Biochemist: What are the two sequences?

Structural biologist: The target is a bacterial ChrR-like cupin domain-containing protein: MNLTDGYVAAAVENAPVKELFPGIRLRSLWTGDNGAKAHVLEMDPGTSWEGLDVHEPGPEEVFVVSGTFNDGARDYPAGTFIHAPAGSSHIPQTTTGCTLFVFYPEG

The starting binder is a nanobody, numbered sequentially along its chain: QVQLQESGGGLVEAGGSLRLSCLGSGLISEFSAVGWFRQAPGKEREFVASINRKGTYINYADSVKGRFTISRDNAKNTVYLQMSSLKPEDTAVYYCAGAGRFSPQVWGQGTQVTVSS

Predicted structure:
């Protein structure tokens, strides 16, 4: 394997963006060979998911980049890693606003 | 796209029971999870209960734990909310919602539940 061979880099400001709900944006960074996905989720202050965020077909790996993320039950400050098992769901929300890195190893 | 329709709402005395149904126009199992939400007048819509496709993850709001049960019957293409020990504060329009990853939620029209004291 060559060093850096197959590297993909994506700057968030250049990433394709989809507004999922008012004030909540999903930025798509990368899709891997097996369907894995890397995203950034941006949530403005005072926003909440309008329904369920469901983790299928596989788990969701979350890192809180900035602000405080609430999953509907607990607050997670910046610097927190969260593993959400496949089949689980939560209701993302935030008082402060937050930015999350989200990885879907199984898409 | 599968559409959802709630039924089973009505007026009931405190302490009573109701069963709500959420029926899909197509296969409700196309959703990764189905949830029940409710909205009282002047309040924001709030989560009540959810069940994933396989039935392995079931969640309840703290305010309804022990009183409400969510279930699904794939043969009837329906998700149920069995409500018991109803209280006046359970009065709301109840909505079912179908969720898939990266897709907008699909919401039913809502069914009114009114609990008299």

All structures and binding outcomes here are computational estimates, and none has been measured.

Biochemist: Where does the nanobody sit?

Structural biologist: Over the target's strand and loop stretch from W49 to E56, with G87, S88, I91, L26 and Y104 nearby. All three CDRs touch the target, as do framework residues F37, F47 and W107.

Biochemist: Is S32G/R101Q likely to hurt the interaction?

Structural biologist: No, it is predicted to help, and it becomes the baseline. In CDR1, S32 rests on the target's V54 and E56, which glycine only grazes. In CDR3, Q101 stays against target E56 and Y104 but gives up arginine's contact with H55 and its hydrogen bonds to the target backbone. Binder F102 trades target H39 for L20 and W49. Smaller residues may let the loops settle better, but neither swap can be credited alone.

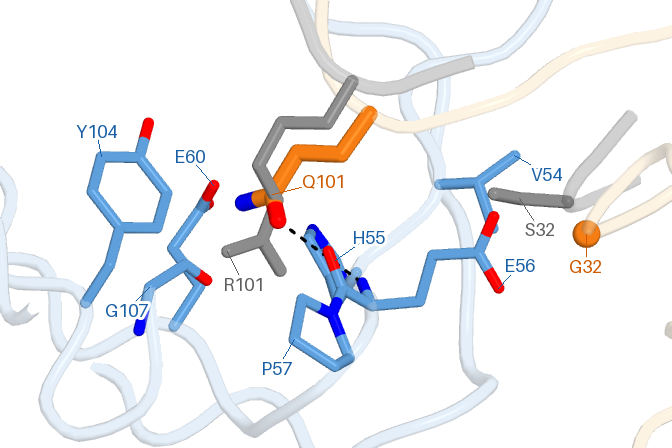
S32G/R101Q near target V54, E56 and Y104, with old side chains gray, new ones orange and target residues blue. Throughout, dashed lines are the polar contacts of just the one model drawn; a bond that most other predictions lack is treated as absent in the text.

Biochemist: Briefly, R53H and binding?

Structural biologist: Predicted to impair it, so R53 stays. This CDR2 arginine forms a salt bridge with the target's E56, whereas histidine finds no lasting partner. Being shorter and mostly uncharged, it is probably a poor match for that carboxylate.

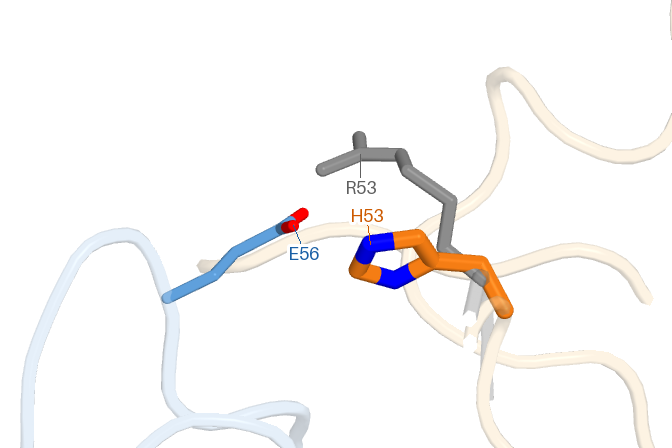
R53H with target E56.

Biochemist: A99M would impair recognition of the target. True?

Structural biologist: True, and severely in the prediction, so alanine stays. A99 in CDR3 lies against the target's L52. With methionine, no reliable binding arrangement emerges, leaving no new contacts to inspect. I infer that there is little room beyond a methyl group.

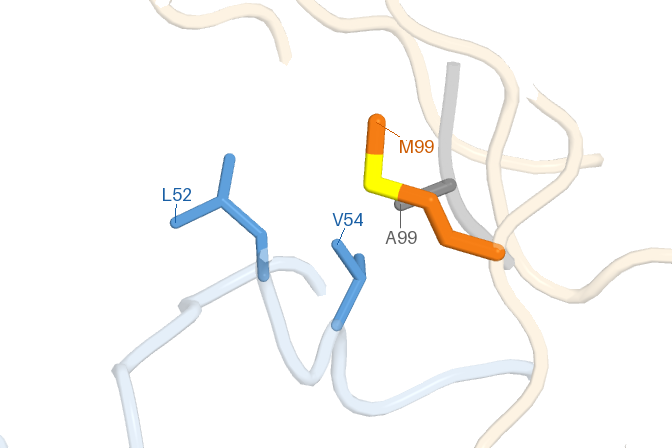
A99M with target L52 and V54.

Biochemist: Does S50T give the target a stronger partner than the baseline?

Structural biologist: No, a much weaker one is expected, and we keep serine. S50 in CDR2 also touches the target's L52, and the threonine variant cannot be placed with confidence. Threonine retains the hydroxyl but adds a methyl branch, which may be enough to crowd that leucine.

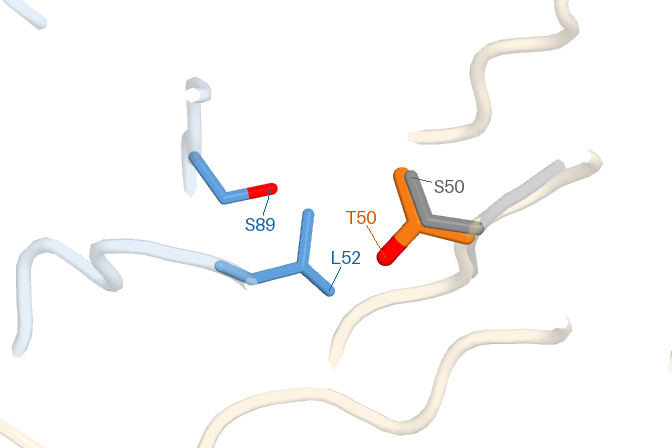
S50T with target L52 and S89.

Biochemist: Is the effect of G35F on affinity positive, negative or null?

Structural biologist: Strongly negative, as computed, so it is dropped. G35, at the end of CDR1, just brushes the target's L52. That might look like a gap worth filling, but phenylalanine yields no convincing complex. The ring may take space that the leucine needs.

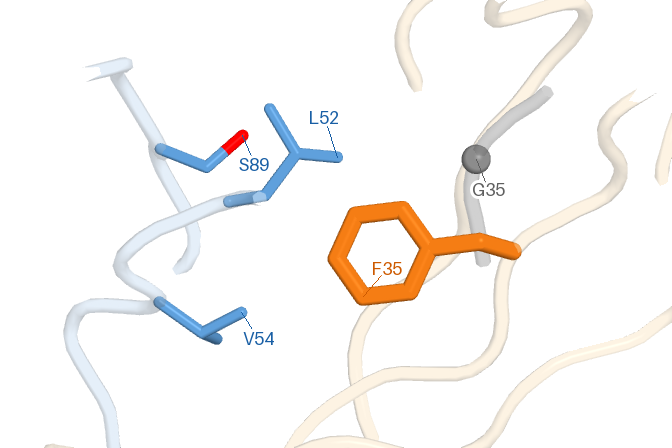
G35F with target L52, V54 and S89.

Biochemist: Would Q101Y hurt the interaction?

Structural biologist: Yes, the prediction is far worse, and Q101 remains. Glutamine lies against the target's E56 and Y104, while tyrosine leaves the binding position uncertain. Both arginine and glutamine are accommodated here, so the trouble may be a broad, rigid ring where a flexible chain fits.

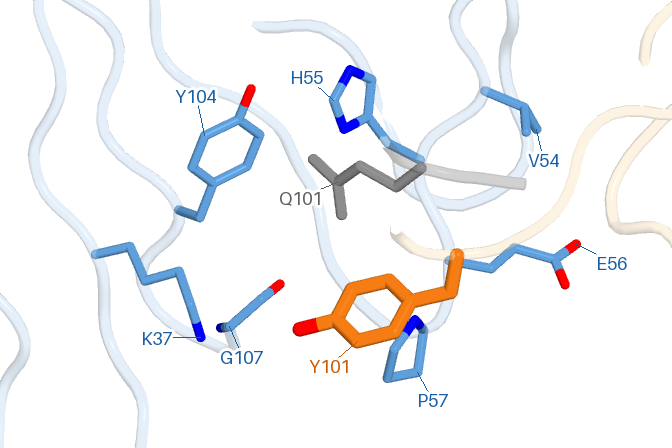
Q101Y with target E56, Y104 and their neighbours.

Biochemist: What does Q105N do to binding?

Structural biologist: It improves predicted binding and joins the baseline. Both amides at this CDR3 position rest on the target's G51 and hydrogen-bond to the backbone of L52. Elsewhere, binder F102 regains target H39, and binder Q101 loses target Y104. Asparagine may hold the same bond with less flexibility to give up, though the contacts alone don't explain the gain.

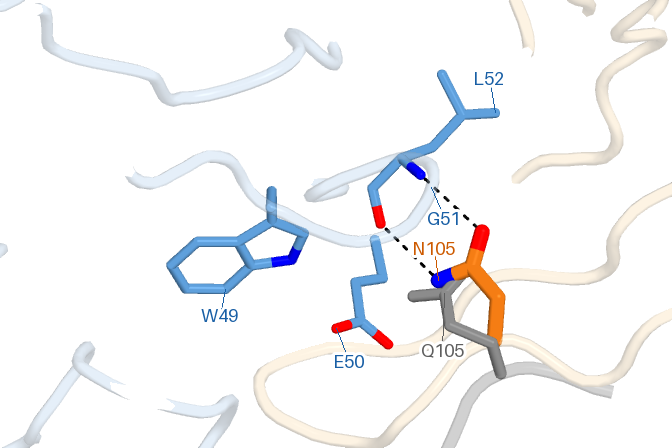
Q105N with target W49, E50, G51 and L52.

Biochemist: Suppose I say F102Y impairs recognition. Is that true?

Structural biologist: No, modelled recognition improves, and we carry tyrosine forward. F102 in CDR3 contacts the target's L26, H39 and Y104. Tyrosine leaves H39, keeps the other two, and reaches target L20, L41, W49, D53 and V102. Its backbone now hydrogen-bonds to D53, and binder G100 makes a backbone-to-backbone bond with target V54. Despite small contact losses in CDR2, CDR3 seems better seated along the target strand.

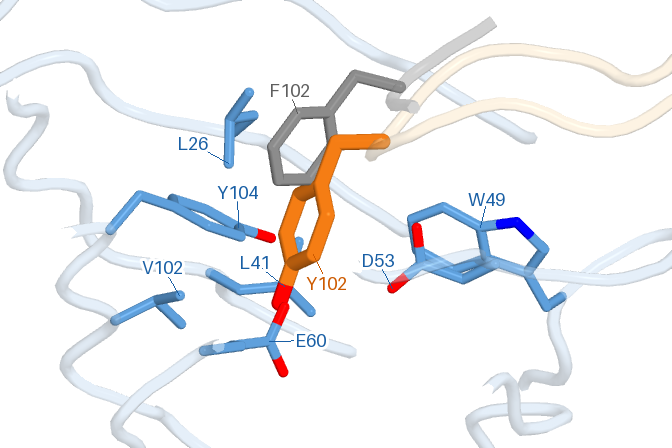
F102Y with target L26, L41, W49, D53, V102 and Y104.

Biochemist: Does A33V/Y57N make a stronger partner?

Structural biologist: No, a far weaker one by prediction, so neither swap is kept. A33 in CDR1 touches the target's V54, and valine adds L52 and S89. In CDR2, asparagine keeps tyrosine's contacts with target G87 and S88. However, CDR3 loses its backbone bonds to target D53 and V54. Valine might wedge the surfaces apart, but the two swaps aren't separated.

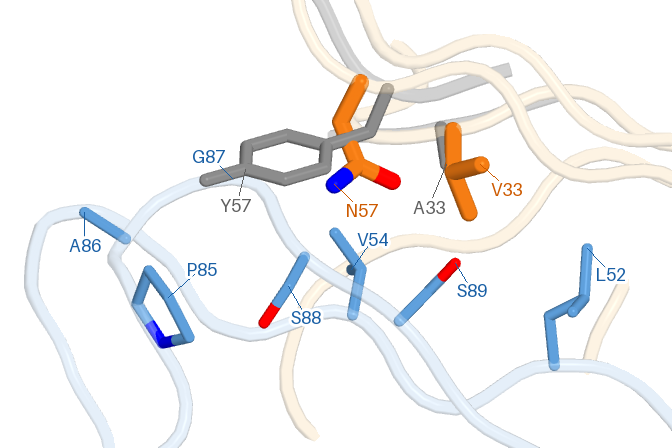
A33V/Y57N with target L52, V54, G87, S88 and S89.

Biochemist: For G32K, is the effect on affinity positive, negative or null?

Structural biologist: The computed effect is strongly negative, and glycine stays. Where glycine skims the target's V54 and E56, lysine presses on both and hydrogen-bonds to the E56 backbone. Meanwhile, binder Y102 loses its bond to target D53 and its packing against D53 and V102. The local gain seems to come at the cost of CDR3's fit.

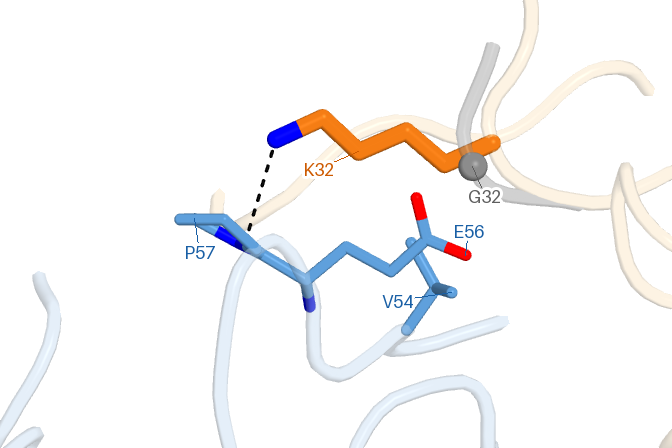
G32K with target V54, E56 and P57.

Biochemist: Is S103R likely to harm the interaction?

Structural biologist: No, predicted binding is about the same, so we keep serine. Either side chain at this CDR3 position makes only glancing contact with the target's F21 and W49. Arginine presumably has room but nothing useful to pair with.

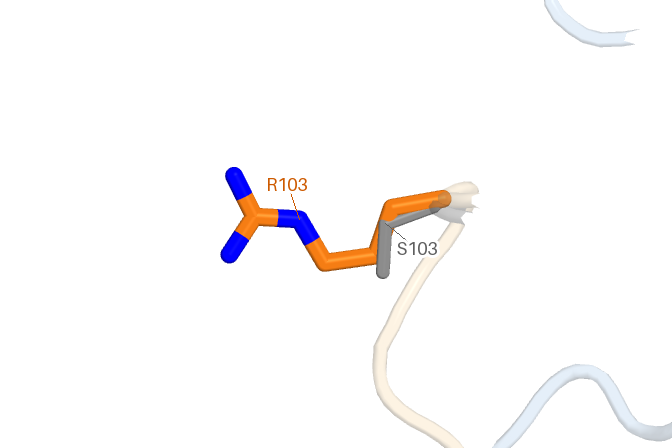
S103R, with no target residue close enough to be drawn.

Biochemist: In brief, Y102H and binding?

Structural biologist: No appreciable effect is predicted, and tyrosine stays in the baseline. Histidine keeps contact with the target's L26, W49 and Y104, along with the backbone bond to D53. It sheds the rest of tyrosine's packing but adds a hydrogen bond to Y104. Either that compensates, or the lost packing is worth little.

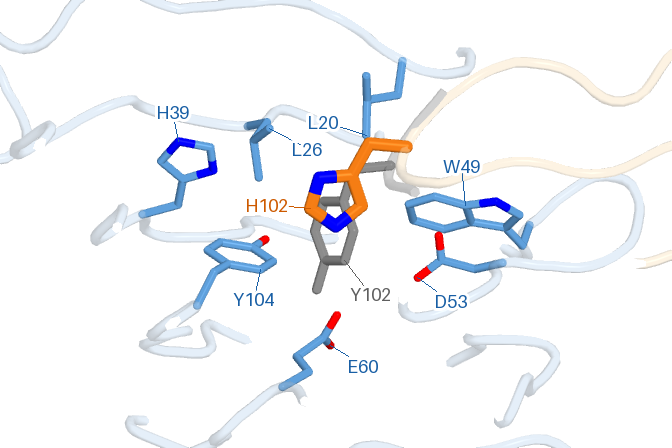
Y102H with target L26, W49, D53 and Y104.

Biochemist: N105M would impair recognition. True or false?

Structural biologist: True, with a large predicted loss, so N105 remains. Methionine lies against the target's G51 and L52 but cannot replace the amide's hydrogen bond to the L52 backbone. Binder F37 also loses target L52, and binder W107 loses G51. Since glutamine and asparagine both make that bond, it probably helps anchor this end of the interface.

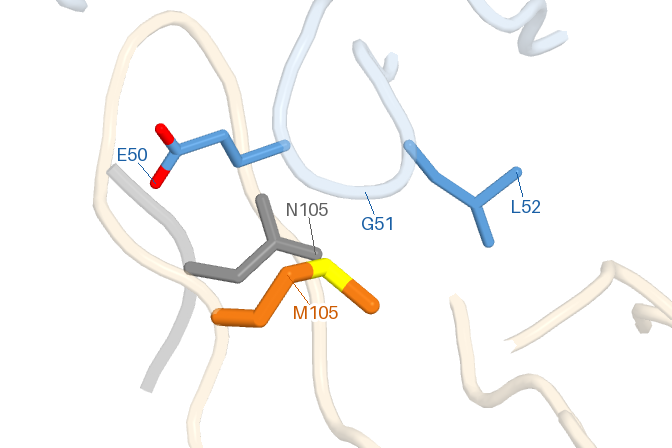
N105M with target E50, G51 and L52.

Biochemist: Would A99F give the target a stronger partner than the baseline?

Structural biologist: No, the modelled partner is much weaker, and we stay with alanine. The ring adds target G51 to alanine's contact with L52, but the nanobody shifts. Binder G100 loses its bond to target V54, Q101 loses target Y104, and Y102 loses target L26. As with methionine, the likely problem is too much bulk.

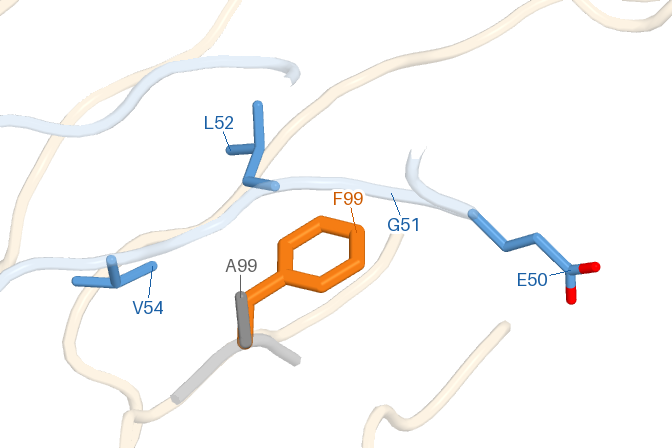
A99F with target E50, G51, L52 and V54.

Biochemist: And G32L/G100A: positive, negative or null for affinity?

Structural biologist: Markedly negative in the prediction, so both glycines stay. Leucine makes fuller contact than glycine with the target's V54 and E56. Alanine at 100 only brushes V54, without glycine's backbone bond, and binder Y102 loses its bond to target D53. The leucine could act as lysine did, or alanine could restrict the CDR3 backbone. This pair cannot tell us which.

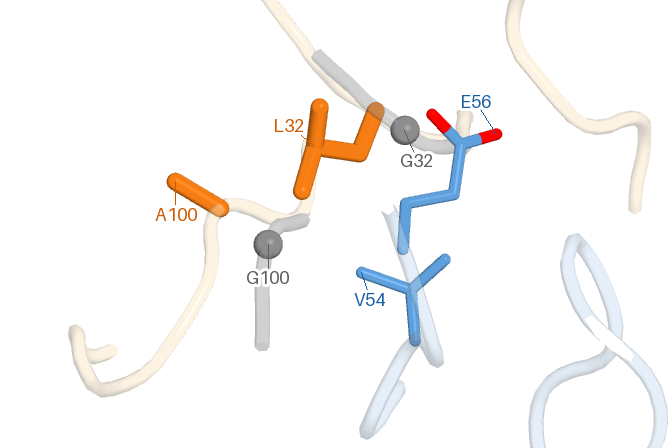
G32L/G100A with target V54 and E56.

Biochemist: Should I expect Y102S to hurt the interaction?

Structural biologist: No, it is predicted to help, and it becomes the baseline. Serine gives up tyrosine's broad packing, including the target's L20, L26 and W49, but keeps the backbone bond to D53 and hydrogen-bonds to Y104. So a ring appears unnecessary. Histidine makes both bonds without improving on tyrosine, which suggests that serine's small size also matters, perhaps by easing crowding.

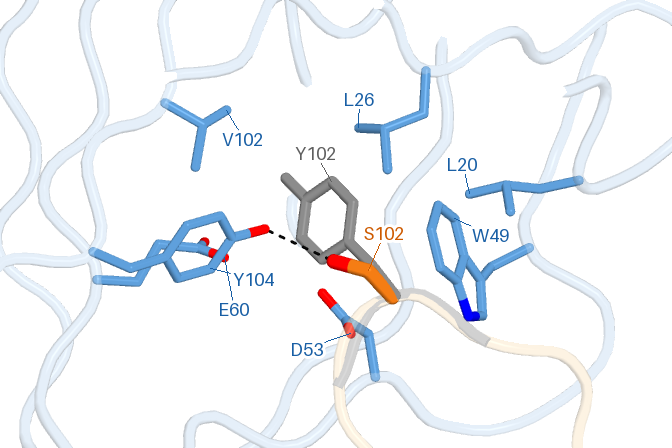
Y102S with target L26, W49, D53 and Y104.

Biochemist: With serine at 102, what does S103R do to binding?

Structural biologist: Again, essentially nothing is predicted to change, so S103 stays. Serine grazes the target's F21, W49 and L52, and arginine grazes L20, F21 and W49. The position looks peripheral with either neighbour.

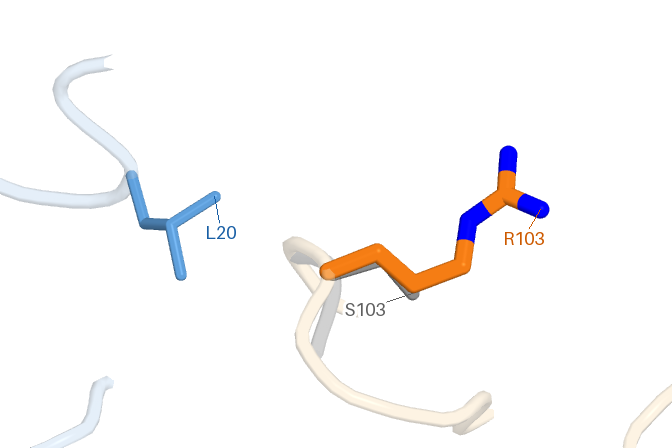
S103R with target L20.

Biochemist: Which design comes out best overall?

Structural biologist: The one carrying S32G/R101Q/F102S/Q105N: QVQLQESGGGLVEAGGSLRLSCLGSGLISEFGAVGWFRQAPGKEREFVASINRKGTYINYADSVKGRFTISRDNAKNTVYLQMSSLKPEDTAVYYCAGAGQSSPNVWGQGTQVTVSS

Its predicted binding is far better than that of the start, and its interface is modelled with confidence.

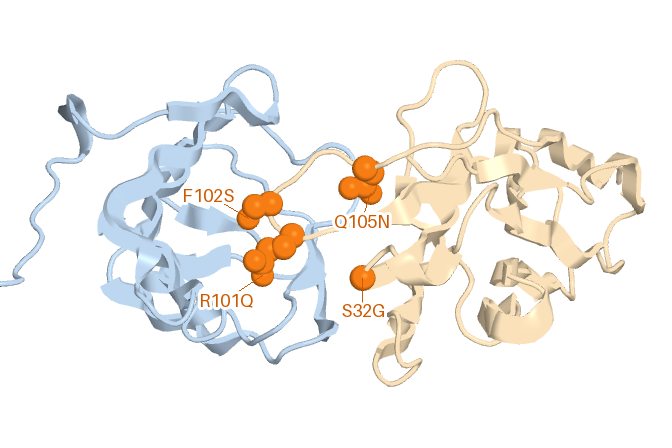
The final complex, with the target pale blue, the binder pale orange and side chains that differ from the start shown as orange spheres.

Biochemist: So what does this target want from a binder?

Structural biologist: The predictions favor a close fit along the target's G51 to E56, held by hydrogen bonds. Binder N105 bonds to the backbone of L52, the backbones of S102 and G100 bond to D53 and V54, and Q101 and G32 bond to E56. They favor a short amide at binder position 105, a small polar residue at 102 that can reach target Y104, a flexible side chain at 101, and arginine at 53 for the salt bridge to target E56.

Around the target's L52 and V54, the favored binder residues are small: G32, G35, S50 and A99, and probably A33 and G100, which were changed only in pairs. Binder F37, F47 and W107 supply aromatic packing around target G51, L52 and I91, while N52 and Y57 meet the G87 region, though none of these was varied alone. Position 103 tolerates serine or arginine.

The predictions argue against added bulk near target L52 and V54, tyrosine at binder 101, and a nonpolar replacement at 105. Above all, they disfavor extra contacts gained at the expense of CDR3's hydrogen bonds to the target strand.